Interviewer: What is the target?

Designer: A bacterial DUF433 domain-containing protein. Our binder is a nanobody, modelled against a site made of loops and neighbouring helices. Every structure and binding effect we discuss is inferred by computation, not observed.

Interviewer: The target sequence is: MFQPTQYNLIQKTPGVCGGNARIRDTRIPVWTLVSFRQQGVSEQELLENYPGLNQQDLTAAWSYYAQHSAEIDQIIADDN

The starting nanobody is: QVQLQESGGGLVQAGGSLRLSCAASGTFYKIYTMGWYRQAPGKERELVASITSHGNTYYADSVKGRFTISRDNAKNTVYLQMNSLKPEDTAVYYCAVEAILSPYEAGFDEYWGQGTQVTVSS

A model of the two together, with the target as the first chain:
């Protein structure tokens, strides 16, 4: 059975990743990707460690962070 | 890796209260989200309430003001206090958690309990 395709690379779903922004239908939140980048993990390392992610996913995560930095920074601060 | 043990379900008359508990054990680095879902016969499973490791909560509209979720991080246990129960709250209630098994992972894995029956009679 064909289902409608999700067009948004970044989505929020109650109960998933604490309701925080995540990549597509994965359990990979934007805030953890941003946190790793801030700790010096390269994009290449992220892609190698998460074969289900691609560059478009990372670009979407960074674009989301640029538009929602206060939200993401607060989540990172709360979990440190 | 993560095992979940639920308790506290049962039969109760409308207007009554029950408290569900779910303890997480096993091998993990951190449990980020803990929550409760429910499924009534013939219906899709729905999120009832969730709570993050730093205490942010979510409640479904149908339970707001009647149910309270809380967690004890030292015991890795989540609770659902269910007050003013209605027949429409009758369902199997499932504990679910999101855990990270290593500090070097950006994504979470989902784990589910076996479910506990809650029956509210009129």
């Amino acid at each position: 059975m064909f289902q409608p395709t999700q067009y948004n690379l970044i989505q929020k779903t109650p109960g998933v990743c604490g309701g925080n922004a995540r990549i597509r239908d994965t359990r990979i939140p934007v805030w953890t990707l941003v946190s790793f980048r801030q700790q010096g993990v390269s994009e290449q390392e992220l892609l190698e460690n998460y074969p289900g992610l691609n560059q478009q996913d990372l670009t979407a995560a960074w674009s989301y962070y640029a538009q929602h930095s206060a939200e993401i920074d607060q989540i990172i601060a709360d979990d440190n | 890796q993560v095992q979940l043990q639920e308790s506290g379900g049962g039969l109760v008359q409308a207007g009554g209260s029950l408290r569900l508990s779910c303890a997480a054990s096993g091998t993990f680095y951190k449990i980020y989200t803990m929550g409760w879902y429910r499924q009534a016969p013939g219906k899709e499973r729905e999120l009832v309430a969730s709570i993050t490791s730093h205490g942010n909560t979510y409640y479904a509209d149908s339970v707001k003001g009647r149910f309270t979720i809380s967690r004890d991080n030292a015991k890795n246990t989540v609770y659902l206090q269910m007050n003013s129960l209605k027949p429409e709250d009758t369902a199997v209630y499932y504990c679910a958690v999101e855990a990270i098994l290593s500090p070097y992972e950006a994504g979470f894995d989902e784990y589910w309990g076996q479910g506990t029956q809650v029956t509210v009679s009129s």

Where do they meet?

Designer: We number each chain sequentially, without an antibody scheme. The target's loops offer Pro14 through Gly18, Asn20, Arg27 through Pro29, and Tyr50. Its helices add residues including Trp31, Thr32, Leu33, Phe36, Asp78 and Asp79. Each nanobody mutant is compared with the parent, the best design so far.

Interviewer: What does swapping phenylalanine 108 to leucine do?

Designer: This CDR3 residue rests against target Pro29 and shares a backbone hydrogen bond with Arg27. Predicted binding is essentially unchanged, so the parent stays. Leucine keeps both contacts and adds target Cys17, suggesting the ring is dispensable.

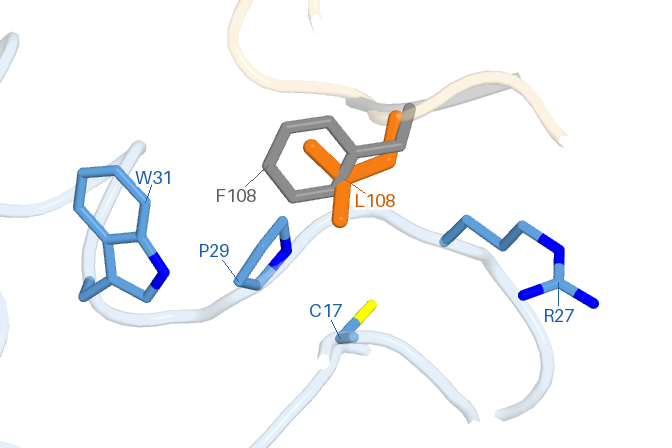
Phenylalanine 108 to leucine, with the old side chain gray, the new one orange, and target Cys17, Arg27, Pro29 and Trp31 blue. In every panel, a dashed line is a polar contact in that particular model; the text counts only contacts that most of the models share.

Interviewer: And tyrosine 32 to serine, in CDR1?

Designer: The tyrosine lies against target Cys17 and Trp31 and hydrogen-bonds to Asn20. The swap reduces predicted binding. Serine makes no lasting contact, probably because it is too short.

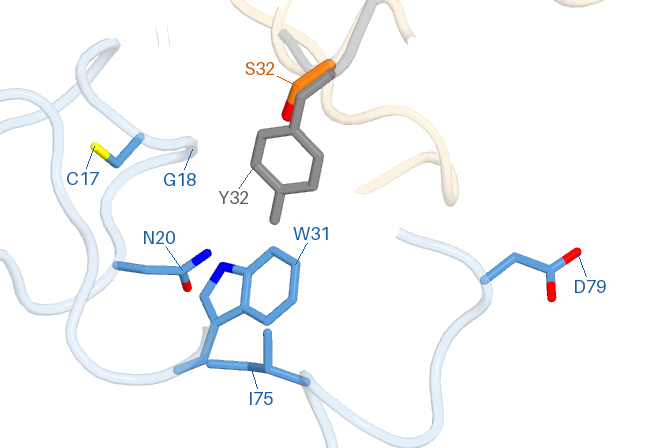
Tyrosine 32 to serine, near target Cys17, Asn20 and Trp31.

Interviewer: Glutamate 98 to phenylalanine?

Designer: This CDR3 glutamate touches target Val16, hydrogen-bonds to the Cys17 backbone and forms a salt bridge with Arg27. Predicted binding is sharply reduced, and the mutant cannot be placed reliably. A bulky, nonpolar ring presumably replaces neither polar interaction.

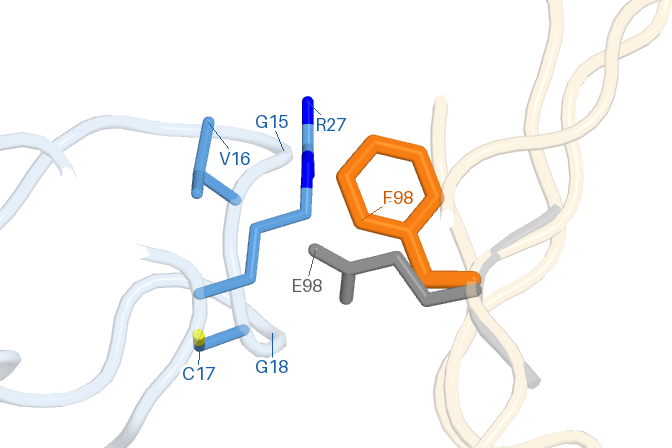
Glutamate 98 to phenylalanine, overlaid on the parent's pose beside target Val16, Cys17 and Arg27.

Interviewer: What about tyrosine 58 to tryptophan?

Designer: That CDR2 ring leans on target Pro14. Predicted binding is about the same. Tryptophan meets the proline too, so either flat face seems to serve.

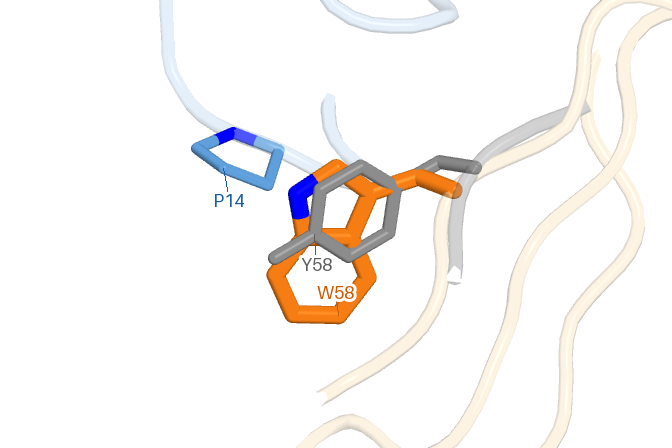
Tyrosine 58 to tryptophan, beside target Pro14.

Interviewer: And tyrosine 32 to tryptophan?

Designer: Replacing the tyrosine that meets target Cys17, Trp31 and Asn20 greatly reduces predicted binding. Tryptophan touches target Trp31 and Asp79 but loses Cys17 and the Asn20 hydrogen bond. Tyrosine's shape and hydroxyl apparently matter beyond simply being aromatic.

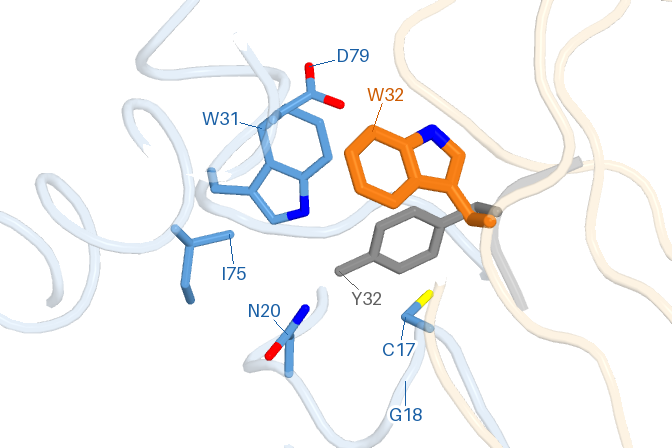
Tyrosine 32 to tryptophan, among target Cys17, Asn20, Trp31 and Asp79.

Interviewer: Glutamate 105 to threonine?

Designer: This CDR3 residue only grazes target Phe36 and Tyr50. The swap leaves predicted binding roughly unchanged. Threonine is equally peripheral, which probably explains it.

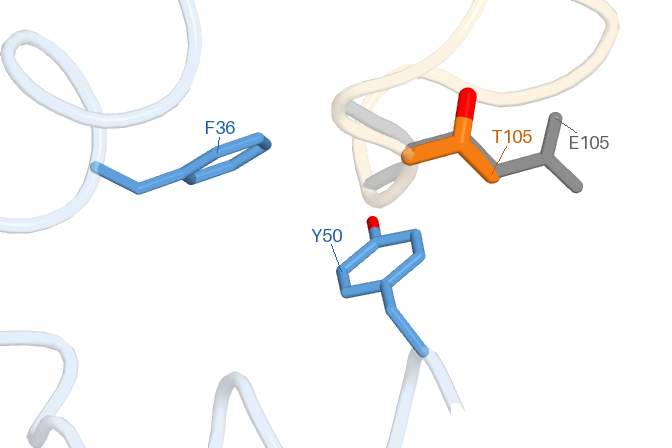
Glutamate 105 to threonine, near target Phe36 and Tyr50.

Interviewer: How about tyrosine 58 to histidine?

Designer: The tyrosine's partner is again target Pro14, and predicted binding holds steady. Histidine preserves the contact, so a smaller ring appears sufficient.

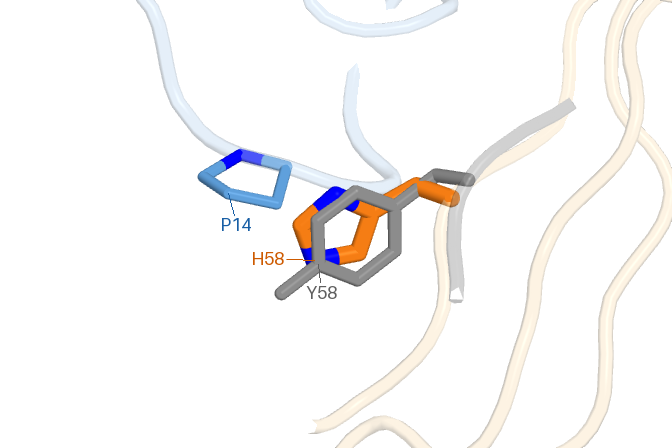
Tyrosine 58 to histidine, beside target Pro14.

Interviewer: Glutamate 98 to tyrosine?

Designer: Without the glutamate that engages target Val16, Cys17 and Arg27, predicted binding is greatly reduced. No dependable pose emerges. Adding a hydroxyl to the ring seemingly cannot stand in for a negative charge.

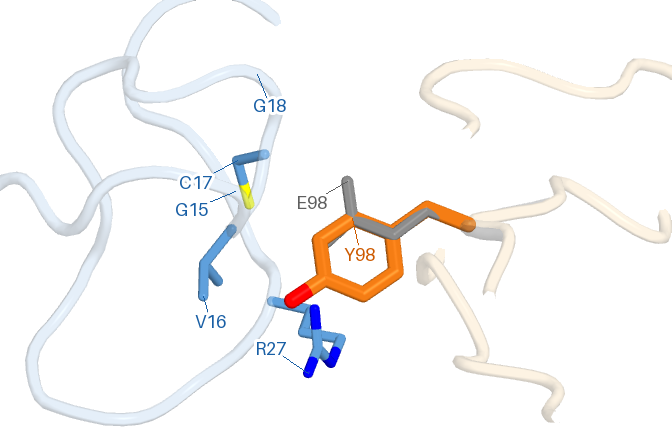
Glutamate 98 to tyrosine, overlaid on the parent's pose beside target Val16, Cys17 and Arg27.

Interviewer: What about tyrosine 32 to valine together with alanine 106 to tyrosine?

Designer: The tyrosine contacts target Cys17, Asn20 and Trp31. The alanine, in CDR3, touches target Phe36 and Tyr50, and its backbone hydrogen-bonds to target Thr32 and Tyr50. Predicted binding is severely reduced, with no trustworthy arrangement. Lost contacts at 32, crowding at 106, or both could be responsible.

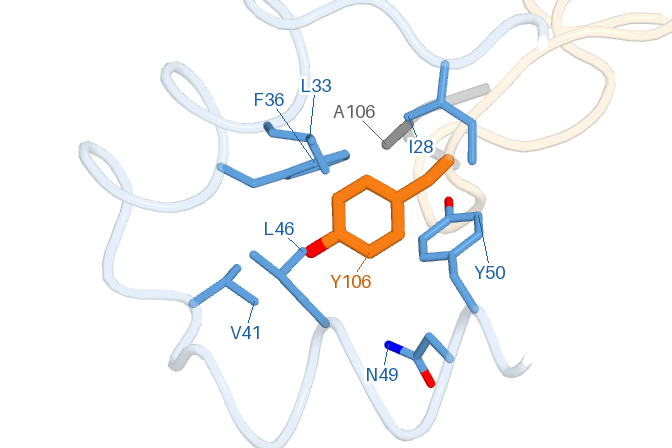
Alanine 106 to tyrosine, overlaid on the parent's pose among target Ile28, Leu33, Phe36 and Tyr50.

Interviewer: And alanine 106 to valine alone?

Designer: The alanine sits against target Phe36 and Tyr50. Predicted binding is improved, and this mutant replaces the starting design as parent. Valine also reaches target Ile28 and Leu33, probably filling a hydrophobic pocket more fully. The backbone bond to target Thr32 survives, though the one to Tyr50 goes, as does binder Tyr32's contact with target Trp31.

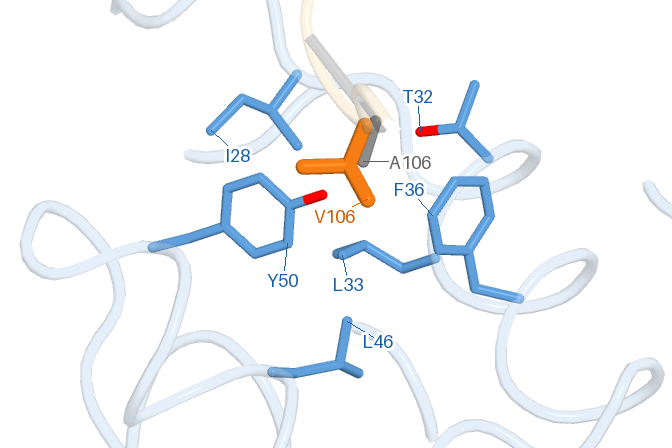
Alanine 106 to valine, among target Ile28, Leu33, Phe36 and Tyr50.

Interviewer: Phenylalanine 108 to lysine?

Designer: In this parent the ring touches target Cys17 and Pro29, with the backbone bonded to Arg27. There is a large reduction in predicted binding, and the pose becomes uncertain. A positive charge likely suits neither the nonpolar patch nor the nearby arginine.

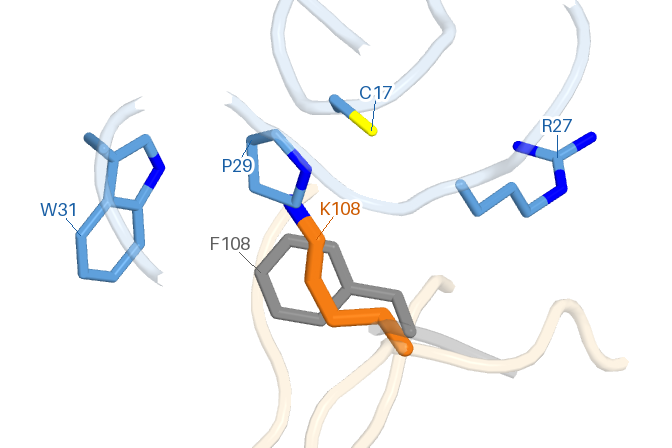
Phenylalanine 108 to lysine, overlaid on the parent's pose near target Cys17, Arg27 and Pro29.

Interviewer: Tyrosine 32 to aspartate, with threonine 33 to valine?

Designer: The tyrosine meets target Cys17 and Asn20, while its CDR1 neighbour hydrogen-bonds to the target's Gly18 backbone. Together the swaps reduce predicted binding. Aspartate finds no stable partner, and valine touches target Cys17 but lacks threonine's hydroxyl. Either loss could matter.

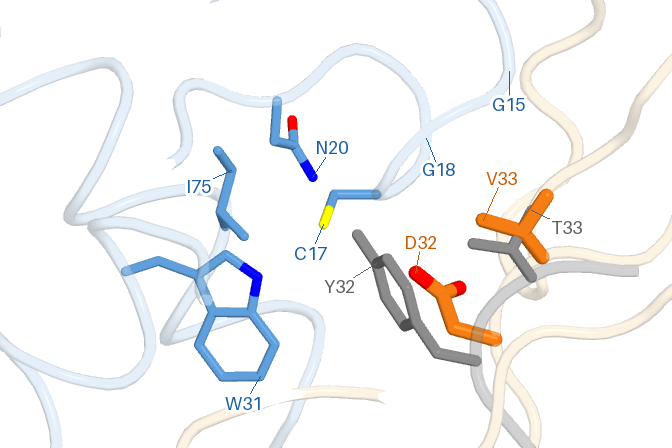
Tyrosine 32 to aspartate and threonine 33 to valine, near target Cys17, Gly18 and Asn20.

Interviewer: Isoleucine 100 to phenylalanine, with glutamate 110 to leucine?

Designer: Both are in CDR3. The isoleucine has no consistent contact, while the glutamate lies along target Arg27 and forms a salt bridge with it. Predicted binding improves, and both swaps join Val106 in the parent. Phenylalanine reaches target Trp31 and Thr32, and leucine stays against Arg27 without the bridge. The added packing may explain the gain, but neither swap is tested alone.

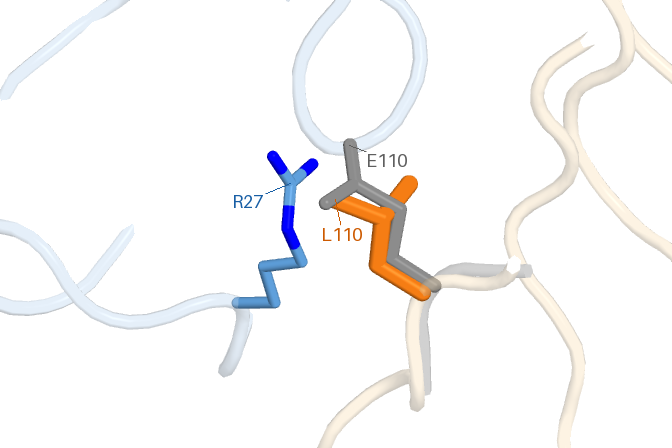
Glutamate 110 to leucine, beside target Arg27.

Interviewer: Threonine 52 to alanine, with glutamate 98 to asparagine?

Designer: The CDR2 threonine just brushes target Gly18, whereas the glutamate holds target Val16, Cys17 and Arg27. Predicted binding is strongly reduced, leaving no credible pose. I suspect the shorter, neutral asparagine, given the other mutants at 98, though the alanine could contribute.

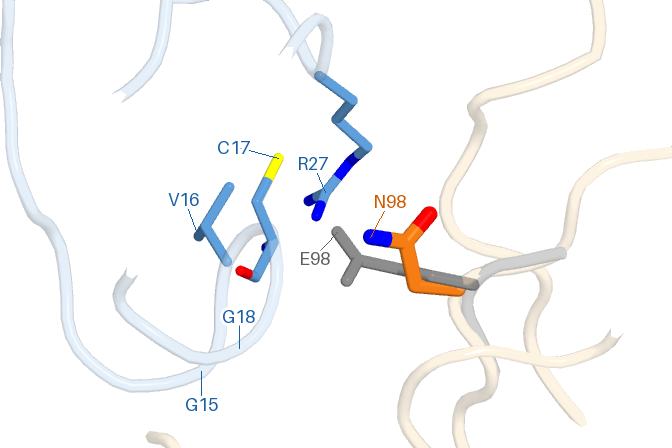
Glutamate 98 to asparagine, overlaid on the parent's pose beside target Val16, Cys17 and Arg27.

Interviewer: What does leucine 110 to tyrosine do?

Designer: Leucine rests on target Arg27. This mutant's predicted binding is much reduced. Tyrosine touches the same arginine, so the contacts do not explain the drop.

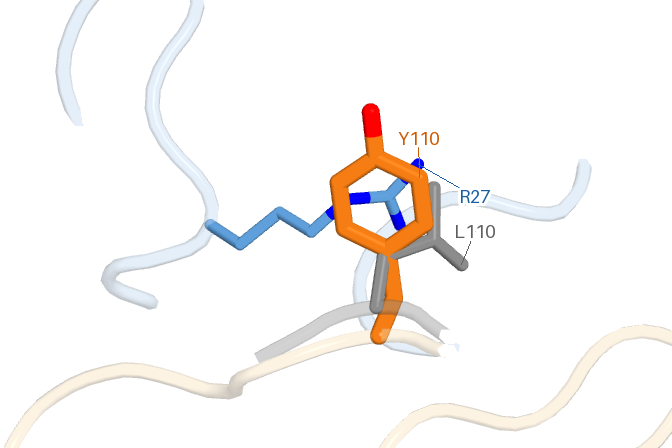
Leucine 110 to tyrosine, beside target Arg27.

Interviewer: Glutamate 98 to glutamine, with leucine 110 to asparagine?

Designer: Both old residues touch target Arg27, and the glutamate also engages Val16 and Cys17. Predicted binding is heavily reduced, and no placement is convincing. Glutamine keeps glutamate's shape without its charge, which points to the salt bridge, but the second swap prevents a firm conclusion.

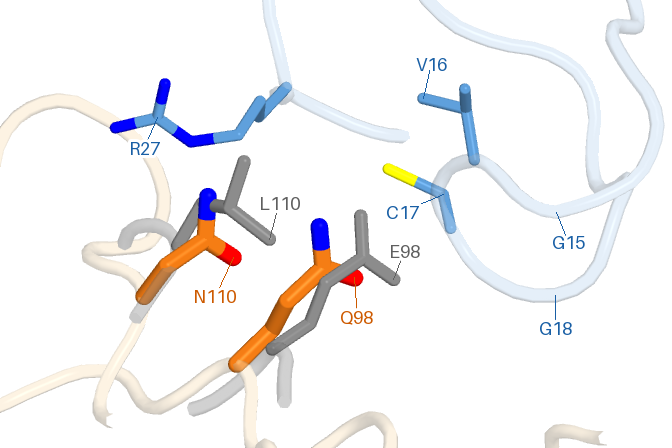
Glutamate 98 to glutamine and leucine 110 to asparagine, near target Val16, Cys17 and Arg27.

Interviewer: And phenylalanine 108 to leucine in the current parent?

Designer: The phenylalanine still touches target Cys17 and Pro29 and bonds to Arg27 through its backbone. Predicted binding is improved, so the parent takes this swap. Leucine keeps Cys17 and the backbone bond but leaves Pro29. Binder Tyr32 regains target Trp31, and binder Glu98 adds a hydrogen bond to the target's Gly18 backbone. Perhaps the smaller side chain lets its neighbours settle. Yet that Gly18 bond also appears when the starting design takes this swap, without benefit, so the effect seems to depend on the surrounding sequence.

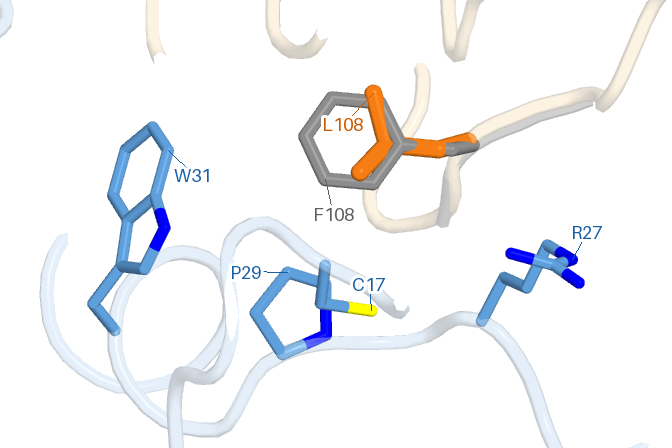
Phenylalanine 108 to leucine, among target Cys17, Arg27, Pro29 and Trp31.

Interviewer: Glutamate 105 to serine, with leucine 110 to glutamate?

Designer: The glutamate skims target Phe36 and Tyr50, and the leucine lies against Arg27. Predicted binding is effectively unchanged, so neither swap is kept. Serine remains peripheral, the new glutamate restores the salt bridge, and binder Leu47 loses contact with target Gly15. This hints that Phe100 drives the earlier paired gain.

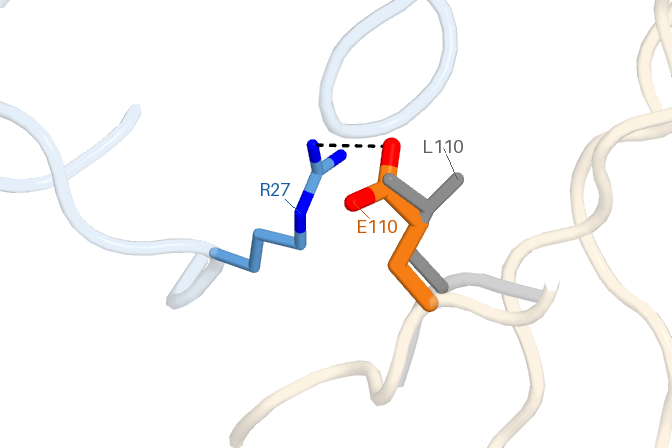
Leucine 110 to glutamate, beside target Arg27.

Interviewer: Which design comes out best?

Designer: The one carrying Phe100, Val106, Leu108 and Leu110. Its predicted binding is greatly improved over the start, and its interface is modelled with confidence.

Its sequence is: QVQLQESGGGLVQAGGSLRLSCAASGTFYKIYTMGWYRQAPGKERELVASITSHGNTYYADSVKGRFTISRDNAKNTVYLQMNSLKPEDTAVYYCAVEAFLSPYEVGLDLYWGQGTQVTVSS

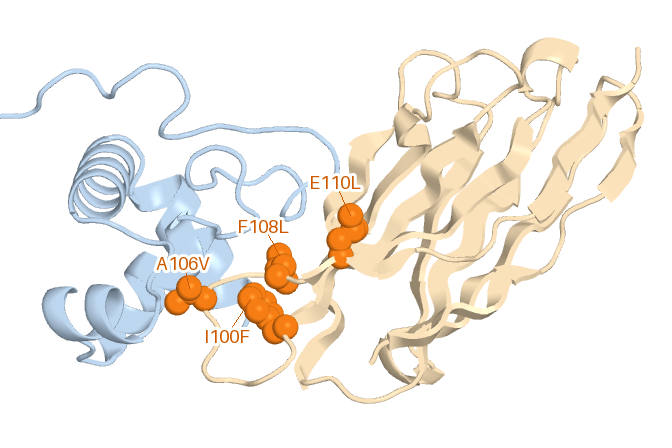
The whole final complex, with the target pale blue, the binder pale orange and side chains differing from the start as orange spheres.

Interviewer: So what does this target want from a binder?

Designer: The predictions favor two anchors on the binder: glutamate at 98, for target Arg27 and the backbone of Cys17 and Gly18, and tyrosine at 32, for target Cys17, Asn20 and Trp31. Around them, they favor well-sized hydrophobic side chains: valine at 106 in the pocket, leucine at 108 against target Cys17, and probably phenylalanine at 100 against target Trp31.

Binder position 58 accepts each ring tried, 105 tolerates smaller polar residues, and 110 takes leucine or glutamate. The predictions argue against replacing either anchor, putting lysine at 108 or tyrosine at 110, and, less certainly, forcing a large ring into 106.